These binding outcomes, like the structures behind them, come from computational prediction; nothing here was measured in a lab.

The target is a cupredoxin domain-containing protein from Alphaproteobacteria, possibly one domain of a longer chain: MAFGVCAAWAADTVTVSQSRRVFDPPQIDIVRGTTVRFVNDDGRLLHQVYTSSPTFSFDSGEQKPGATVEARFDKPGTFTVLCGIHPKMRLSVTVR

The starting binder is a nanobody, numbered, like the target, straight along the chain: EVQLVESGGGLVQAGGSLRLSCVASGITVSSTILAWYRQPPGNERDWVATIDNTLNIYADSVKGRFTVSRDNAKNTLYLQMNSLEPEDTATYYCWDPNNEIWGQGTLVTVSS

Predicted complex (target, then binder):
């Protein structure tokens, strides 16, 4: 393998959909440096994403229907991502 | 039993300020996600803000004007409202999403 292809494989972008007050998928496993793309796939509901932890915090602001926001996860660990509008919406992000 | 009791509402002129309180019992505000909602006359409840330990999250319409905070010794959540506009007129509610408990609300009227 002359291309170093393995270094490019896992770290790009993972998409998570927000629809019907759930994250889909509801759990992801990623490597450090991965960008997660959150897409509000609801036709009418406002959404939001945030995480709050000692090592990493992120707040997207309001996501209108169809809006996309991105967050890069640089720290290893398990992070809970929530919607501040619908706090029962929960995504588990495990970062290796 | 979880209870939330809002207070501090009243009549205020546009451009004014008001601080709302939400006294909690049956939960510890420092360890709980809590939110403020408001219901304008004749409308549905709209999200205003959420407090989650070290991070405060706001609706776009209130960002920069409203601040949530808490006093752990008094087990109380606050909403500081500055630069009030007539569109901020509503009944304001404290909300515990985990227990699905609302307070009884406190009315804020902003006159022009």
């Amino acid at each position: 393998m002359a291309f170093g292809v393995c270094a490019a494989w896992a770290a790009d972008t993972v998409t998570v959909s927000q629809s019907r007050r759930v994250f889909d998928p509801p759990q992801i496993d990623i490597v450090r440096g991965t960008t997660v793309r959150f897409v509000n796939d609801d036709g009418r509901l406002l959404h939001q994403v945030y995480t709050s932890s000692p090592t990493f915090s992120f707040d997207s602001g309001e996501q209108k229907p169809g809006a996309t926001v991105e967050a890069r996860f640089d720290k290893p660990g398990t992070f809970t991502v929530l919607c501040g509008i619908h706090p029962k919406m929960r995504l588990s992000v495990t970062v290796r | 039993e979880v209870q939330l009791v809002e207070s501090g509402g009243g009549l205020v002129q546009a451009g004014g300020s008001l601080r709302l309180s939400c006294v909690a019992s049956g939960i510890t505000v420092s360890s709980t996600i809590l939110a403020w909602y408001r219901q304008p006359p004749g409308n549905e409840r709209d999200w205003v803000a959420t407090i989650d330990n070290t991070l405060n999250i706001y609706a776009d319409s209130v960002k920069g004007r409203f601040t949530v905070s808490r006093d752990n010794a008094k087990n109380t959540l606050y909403l500081q409202m500055n630069s009030l506009e007539p569109e901020d007129t509503a009944t304001y509610y404290c909300w515990d999403p985990n227990n699905e408990i609302w307070g009884q609300g406190t009315l804020v009227t902003v006159s022009s």

## T50D/T54A/L55F

Predicted affinity for the T50D/T54A/L55F variant goes down sharply from the starting design. All three swaps sit in CDR2. Before them, the binder's Thr50 hydrogen-bonds to the backbone of target Gly84, Thr54 only grazes target Ser52, and Leu55 packs against target Tyr50 and Ser52. Afterwards the model finds no reliable placement for the binder, so there are no new contacts to read. One possible reason is the negative charge that Asp brings to position 50, but the swaps arrive together and none can be singled out. The starting design stays the best so far.

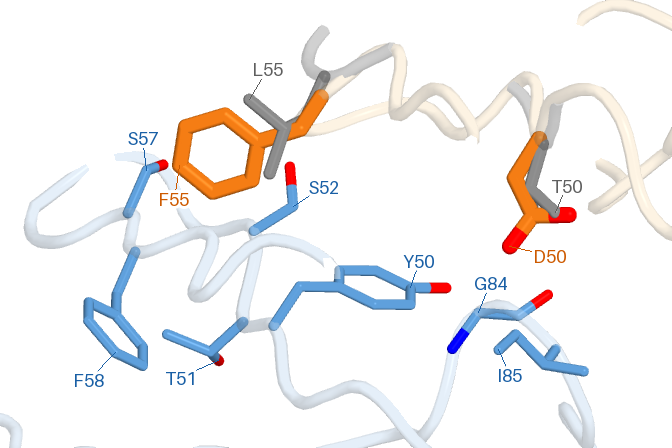
T50D and L55F near target Tyr50, Ser52 and Gly84, with the old side chains gray, the new ones orange and the target's residues blue. The close-ups each come from a single predicted structure, whose polar contacts are dashed; the text counts only contacts that most of the models share.

## P97R

Carrying P97R, the binder is probably a stronger binder than the starting design. Position 97 is in CDR3, where the original Pro packs against target Pro87. Arg keeps that contact, adds packing on target Leu82, and its side chain hydrogen-bonds to the backbone of target Cys83, His86 and Pro87. The likely reason is that a long, polar side chain can satisfy backbone groups that Pro's cannot. There is some reshuffling nearby: the binder's Tyr37 now bonds to the backbone of Gly84 instead of Ile85, and Thr50 loses its own bond to Gly84. Arg97 is carried forward.

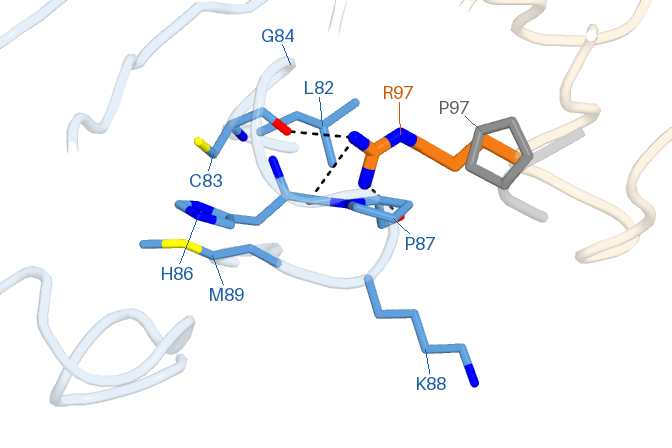
P97R beside target Leu82, Cys83, His86 and Pro87.

## D52H/R97K/N98D

The D52H/R97K/N98D variant is assessed for binding to the target, and it is predicted to bind far less strongly than the best design so far. The binder's Asp52, in CDR2, hydrogen-bonds to target Tyr50 and packs on Tyr50 and Ser52, while its backbone bonds to Ser52. Arg97 holds the backbone bonds just described, and Asn98, also in CDR3, has no steady contact with the target. With the swaps in place, the predicted pose is no longer trustworthy. Two well-connected residues change at once, which may be enough to unsettle the interface, though the blame can't be divided. Asp52, Arg97 and Asn98 all stay.

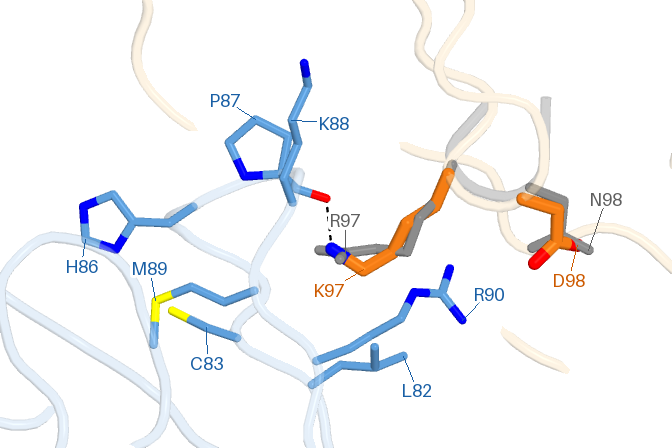
R97K and N98D near target Leu82, His86, Pro87 and Arg90.

## I57T

In silico, the I57T variant's affinity improves over the best design so far. Ile57, in CDR2, packs on target Tyr50 and Asp59. Thr replaces that greasy contact with hydrogen bonds to target Gln48 and Asp59, and the binder's Leu55 now packs on Asp59 too. A plausible reading is that a small hydroxyl-bearing side chain suits these polar neighbors better than a purely hydrophobic one. Thr57 joins Arg97 in the best design so far.

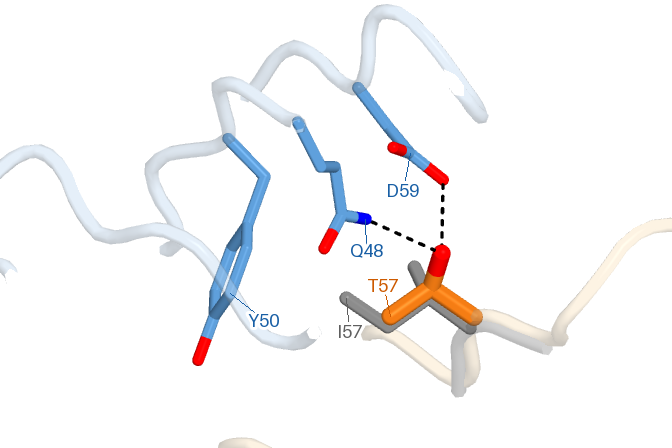
I57T beside target Gln48, Tyr50 and Asp59.

## N53Q/L55A/A59H

Predicted affinity for the N53Q/L55A/A59H variant goes down, and by a large margin. Of these three positions, all in CDR2, Leu55 does the most: it packs on target Tyr50, Ser52 and Asp59. Asn53 and Ala59 merely brush target Ser52 and Glu62. The variant gives no dependable pose. Ala is much smaller than Leu, so lost hydrophobic packing is a reasonable suspect, but the other two swaps could contribute. None is kept.

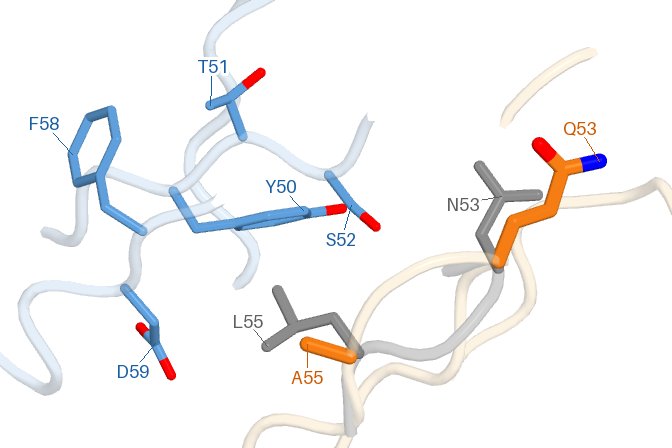
N53Q and L55A near target Tyr50, Ser52 and Asp59.

## D52Q

Carrying D52Q, the binder is probably a much weaker binder than the best design so far. This swap is made alone, so the predicted drop belongs to it in this background. Asp52 hydrogen-bonds to target Tyr50, packs on Tyr50 and Ser52, and has a backbone bond to Ser52. Gln is longer and uncharged, which may disturb that compact arrangement; with no reliable pose, the contacts can't confirm it. Asp52 stays.

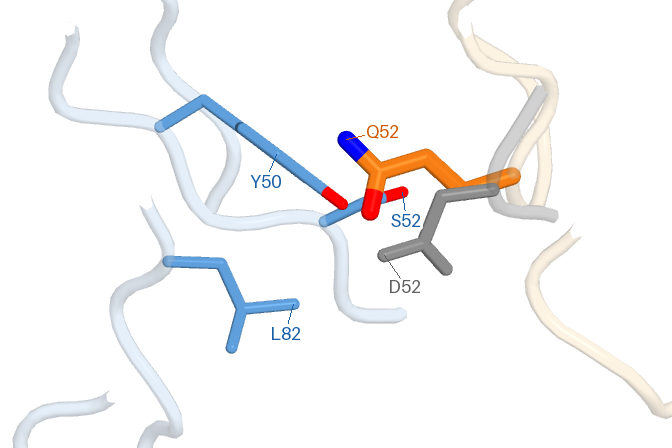
D52Q beside target Tyr50, Ser52 and Leu82.

## N53S/L55R/A59D

The N53S/L55R/A59D variant is judged on its binding to the target, and the prediction is that it binds far less strongly than the best design so far. The same three CDR2 positions change as in the N53Q/L55A/A59H variant, with different chemistry. Leu55 again gives up its place against target Tyr50, Ser52 and Asp59, this time to a long, charged Arg, while Asp59 of the binder puts a negative charge where Ala had grazed target Glu62. That like charge may hurt, as may the loss of Leu, but the pose is too uncertain to tell. Asn53, Leu55 and Ala59 stay.

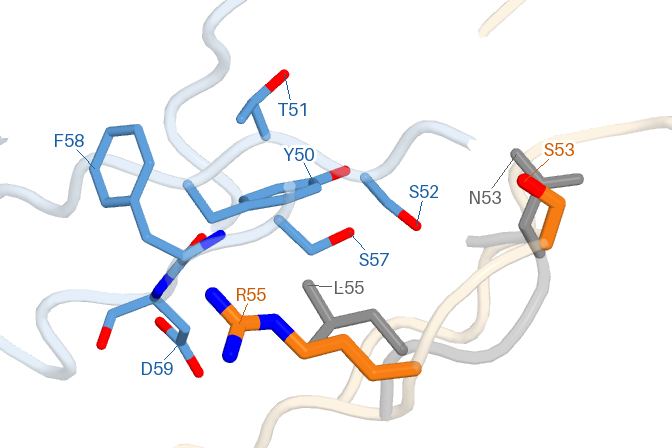
N53S and L55R near target Tyr50, Ser52 and Asp59.

## T50S/D52G/R97T

In silico, the T50S/D52G/R97T variant's affinity declines steeply relative to the best design so far. Thr50 now only skims target Tyr50 and Gly84, so Ser is a modest change there. The other two swaps reach further. Gly has no side chain to replace Asp52's bond to target Tyr50, and Thr is far shorter than Arg97, which by now bonds to the backbone of target Cys83, His86, Pro87 and Met89. Losing reach at both places may explain the result, but the model offers no firm pose. All three original residues remain.

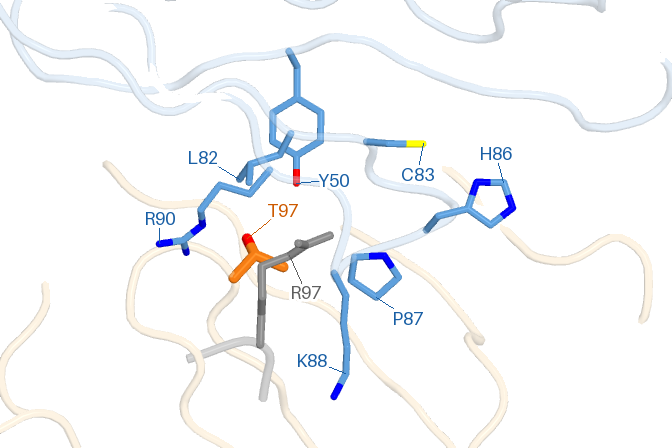
R97T near target Leu82, His86, Pro87 and Arg90.

## T50S

Predicted affinity for the T50S variant stays about the same. Ser50, like Thr50 before it, makes only light contact with target Tyr50 and Gly84. Both are small and carry a hydroxyl, which probably accounts for the similarity. Around it, the binder's Asp52 loses its hydrogen bond to target Tyr50, while Thr57 packs on Tyr50, and Trp95 and Glu100 pack on target Lys88. With no clear gain, Thr50 stays in the best design so far.

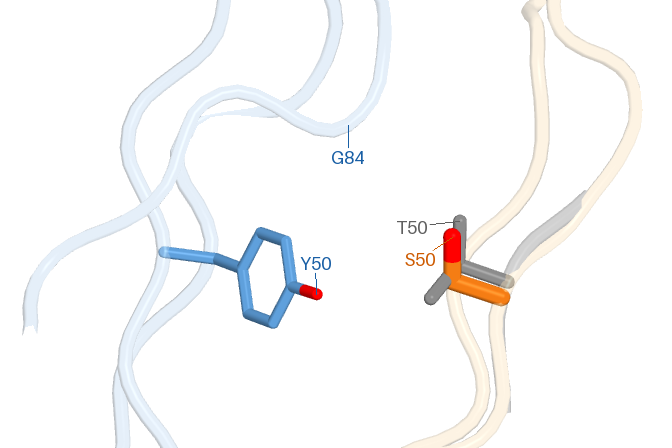
T50S beside target Tyr50 and Gly84.

## D52Q/T57I/R97D

Carrying D52Q/T57I/R97D, the binder is probably a much weaker binder than the best design so far. The swaps touch three working residues: Asp52 on target Tyr50 and Ser52, Thr57 with its hydrogen bonds to target Gln48 and Asp59, and Arg97 with its spread of backbone bonds. Asp at 97 is shorter than Arg and opposite in charge, so it probably can't stand in for it. No confident arrangement emerges, and the three effects can't be separated. Nothing is carried forward.

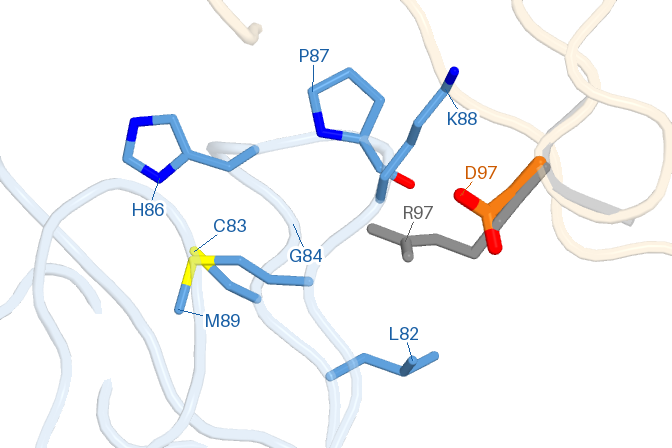
R97D near target Leu82, Cys83, His86 and Pro87.

## R97T

The R97T variant, assessed for target binding, is predicted to bind far less strongly than the best design so far. Here the CDR3 swap stands alone. Arg97 packs on target Leu82 and Pro87 and bonds to the backbone of Cys83, His86, Pro87 and Met89. Thr is too short to cover the same ground, which is the likely problem in this background, although the model gives no settled pose to inspect. Arg97 stays.

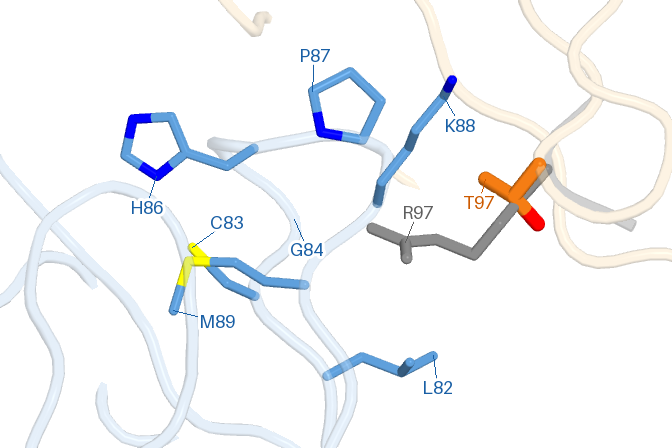
R97T beside target Leu82, His86, Pro87 and Met89.

## D52L

In silico, the D52L variant's affinity declines markedly relative to the best design so far. Leu is similar in size to Asp but hydrophobic, so it can't form the side-chain hydrogen bond that Asp52 makes to target Tyr50. That lost polarity may matter, though the binder's placement is again unreliable. Asp52 stays.

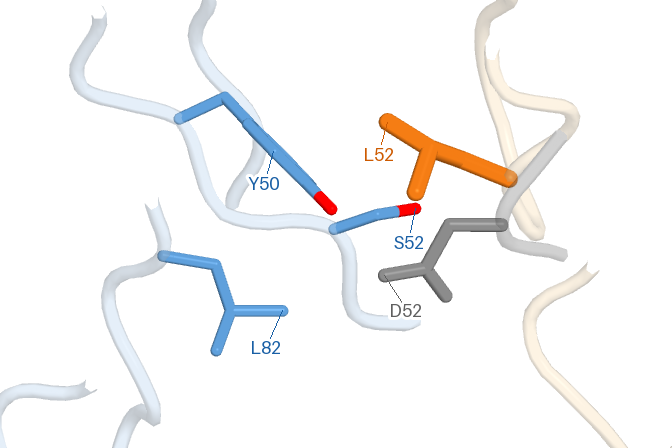
D52L beside target Tyr50, Ser52 and Leu82.

## D52E/T57N/R97Y

Predicted affinity for the D52E/T57N/R97Y variant goes down a long way. Glu keeps Asp52's charge but is longer; Asn keeps position 57 polar but trades a hydroxyl for an amide; Tyr puts an aromatic ring where Arg97 made its backbone bonds. Losing Arg's positively charged, flexible side chain may weigh most, but that is only a guess, since the swaps come together and yield no trustworthy pose. All three are dropped.

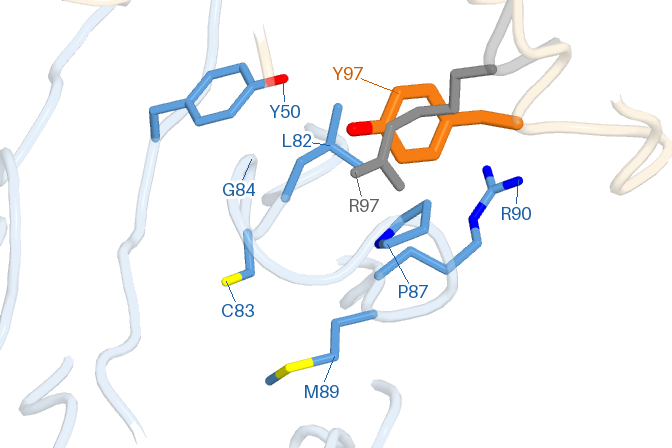
R97Y near target Leu82, Cys83, Pro87 and Arg90.

## T57Q

Carrying T57Q, the binder is probably a weaker binder than the best design so far. This time there is a pose to compare. Gln57 keeps the hydrogen bond to target Asp59 and packs on Tyr50, but loses the bond to Gln48. Nearby, Leu55 no longer packs on target Tyr50 or Asp59, and Asp52 no longer packs on Ser52. A new salt bridge between the binder's Glu44 and target Arg21 doesn't appear to compensate. The longer side chain probably crowds its CDR2 neighbors. Thr57 stays.

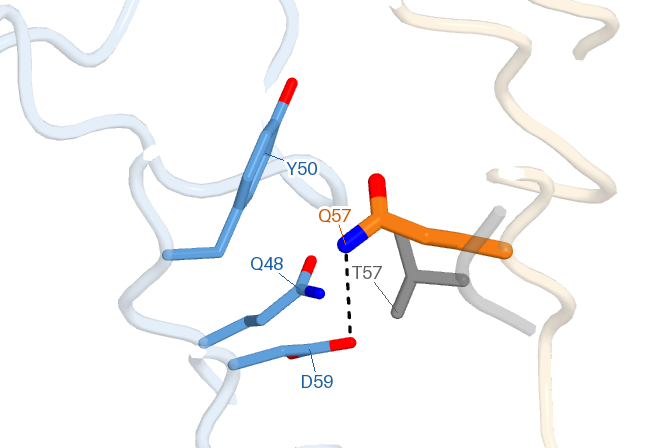
T57Q beside target Gln48, Tyr50 and Asp59.

## R97N

Binding to the target is again the question for the R97N variant, which is predicted to bind less strongly than the best design so far. Asn97 gives up Arg's contacts and turns to target Arg90, hydrogen-bonding to it through both backbone and side chain. Elsewhere the binder's Ile33 packs on target Leu82, Trp95 packs on Lys88, and Glu44 pairs with Arg21. These gains apparently don't make up for what the shorter side chain leaves behind. Arg97 stays.

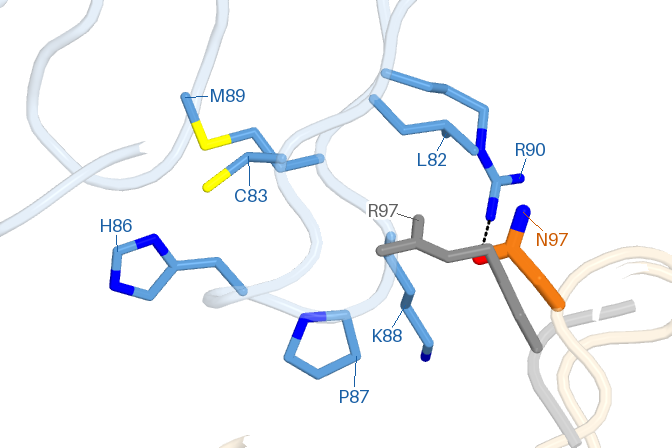
R97N near target Leu82, His86, Pro87 and Arg90.

## T57W

In silico, the T57W variant's affinity declines heavily relative to the best design so far. Trp is far bulkier than Thr and lacks its hydroxyl, so the hydrogen bonds to target Gln48 and Asp59 are probably hard to preserve. The model finds no pose firm enough to show what replaces them. Thr57 stays.

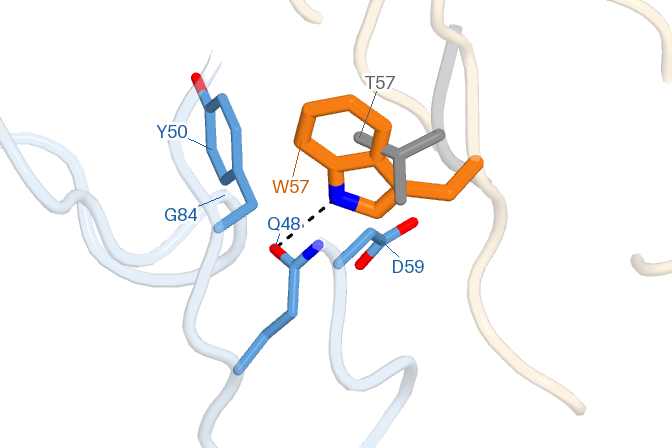
T57W beside target Gln48, Tyr50, Asp59 and Gly84.

## I33F

Predicted affinity for the I33F variant goes down sharply. Ile33, in CDR1, has only a light touch on target Tyr50 and Leu82, and Phe33 has no steady contact at all. Phe's larger, flat ring may fit poorly here, but so small a loss of contact doesn't explain so large a drop. Ile33 stays.

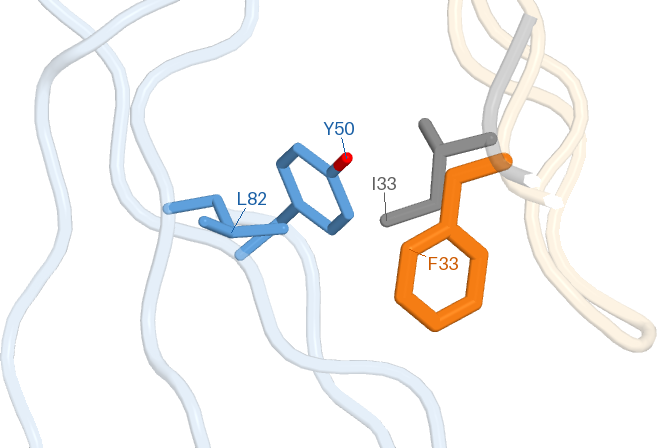
I33F beside target Tyr50 and Leu82.

## T50S/D52Q/R97T

Carrying T50S/D52Q/R97T, the binder is probably a stronger binder than the best design so far. Ser50 packs on target Tyr50. Gln52 packs on Tyr50, Thr51 and Ser52, keeps the backbone bond to Ser52, and its side chain hydrogen-bonds to the backbone of Ser52 and Thr80. Thr97 packs on Leu82, and its backbone bonds to Arg90. The binder's Ile33 also packs on Leu82, and Asn53 gains a hydrogen bond to Ser52.

Alone, D52Q and R97T are each predicted to be much worse, and T50S about neutral, so the benefit seems to depend on the combination. The T50S/D52G/R97T variant differs only in having Gly at 52, which points to Gln's longer, polar side chain as essential to this set. All three swaps are carried forward.

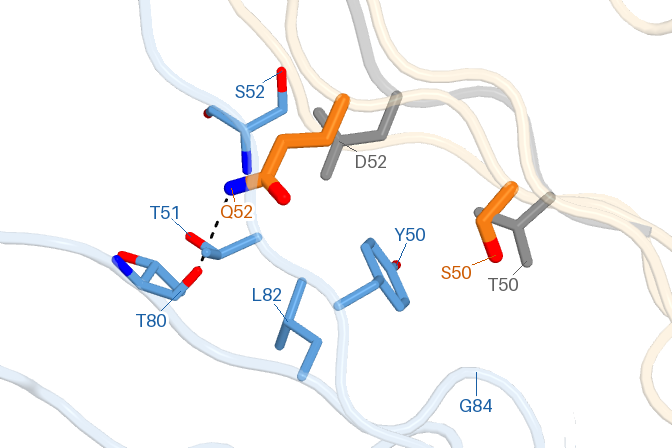
T50S and D52Q near target Tyr50, Ser52, Thr80 and Leu82.

## The final design

The last variant is the best overall, predicted to bind far more strongly than the start. It differs from it by T50S/D52Q/I57T/P97T: EVQLVESGGGLVQAGGSLRLSCVASGITVSSTILAWYRQPPGNERDWVASIQNTLNTYADSVKGRFTVSRDNAKNTLYLQMNSLEPEDTATYYCWDTNNEIWGQGTLVTVSS

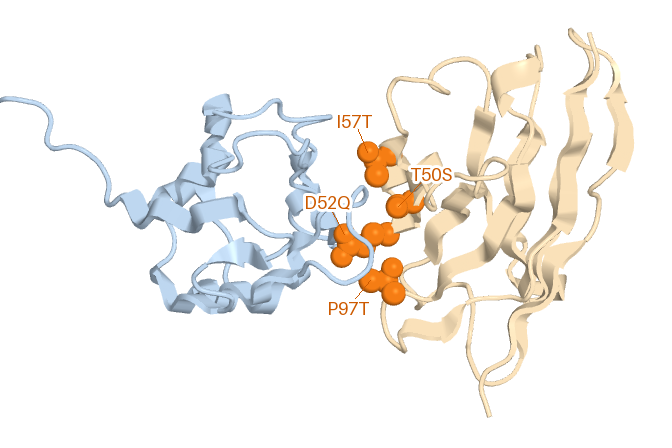
The whole final complex, with the target pale blue, the binder pale orange and the side chains that differ from the start shown as orange spheres.

## What this target wants from a binder

The predictions favor a CDR2 that lies against target Tyr50, Ser52 and Asp59 with mostly small or polar side chains. Position 57 wants a small hydroxyl: Thr beats Ile directly, while Gln and Trp each do worse alone. Position 50 tolerates Thr or Ser; Asp appears only in a failed combination. Leu55 is worth keeping for its hydrophobic packing, since Phe, Ala and Arg all appear in much weaker variants, though never alone.

Positions 52 and 97 are best designed as a pair. Asp52 works with Arg97, and Gln52 works with Thr97 when Ser50 is also present. Changing just one partner, as D52Q or R97T does, is predicted to be costly. At 52, a polar side chain that reaches the target's backbone looks useful; Leu fails alone, and Gly fails where Gln succeeds. At 97, either Arg's long reach or Thr's compact fit can serve, depending on the residues around it.

At the edges, Ile33 should stay, as Phe is poorly tolerated. The framework's Tyr37 and Trp47 and CDR3's Trp95 line the stretch from target Gly84 to Lys88, and Glu100 offers a negative charge to target Lys88 and Arg90. None of these four was varied, so their importance is inferred from contacts alone. Extra negative charge near target Glu62 is best avoided as a precaution, since the one variant that adds it also changes other residues.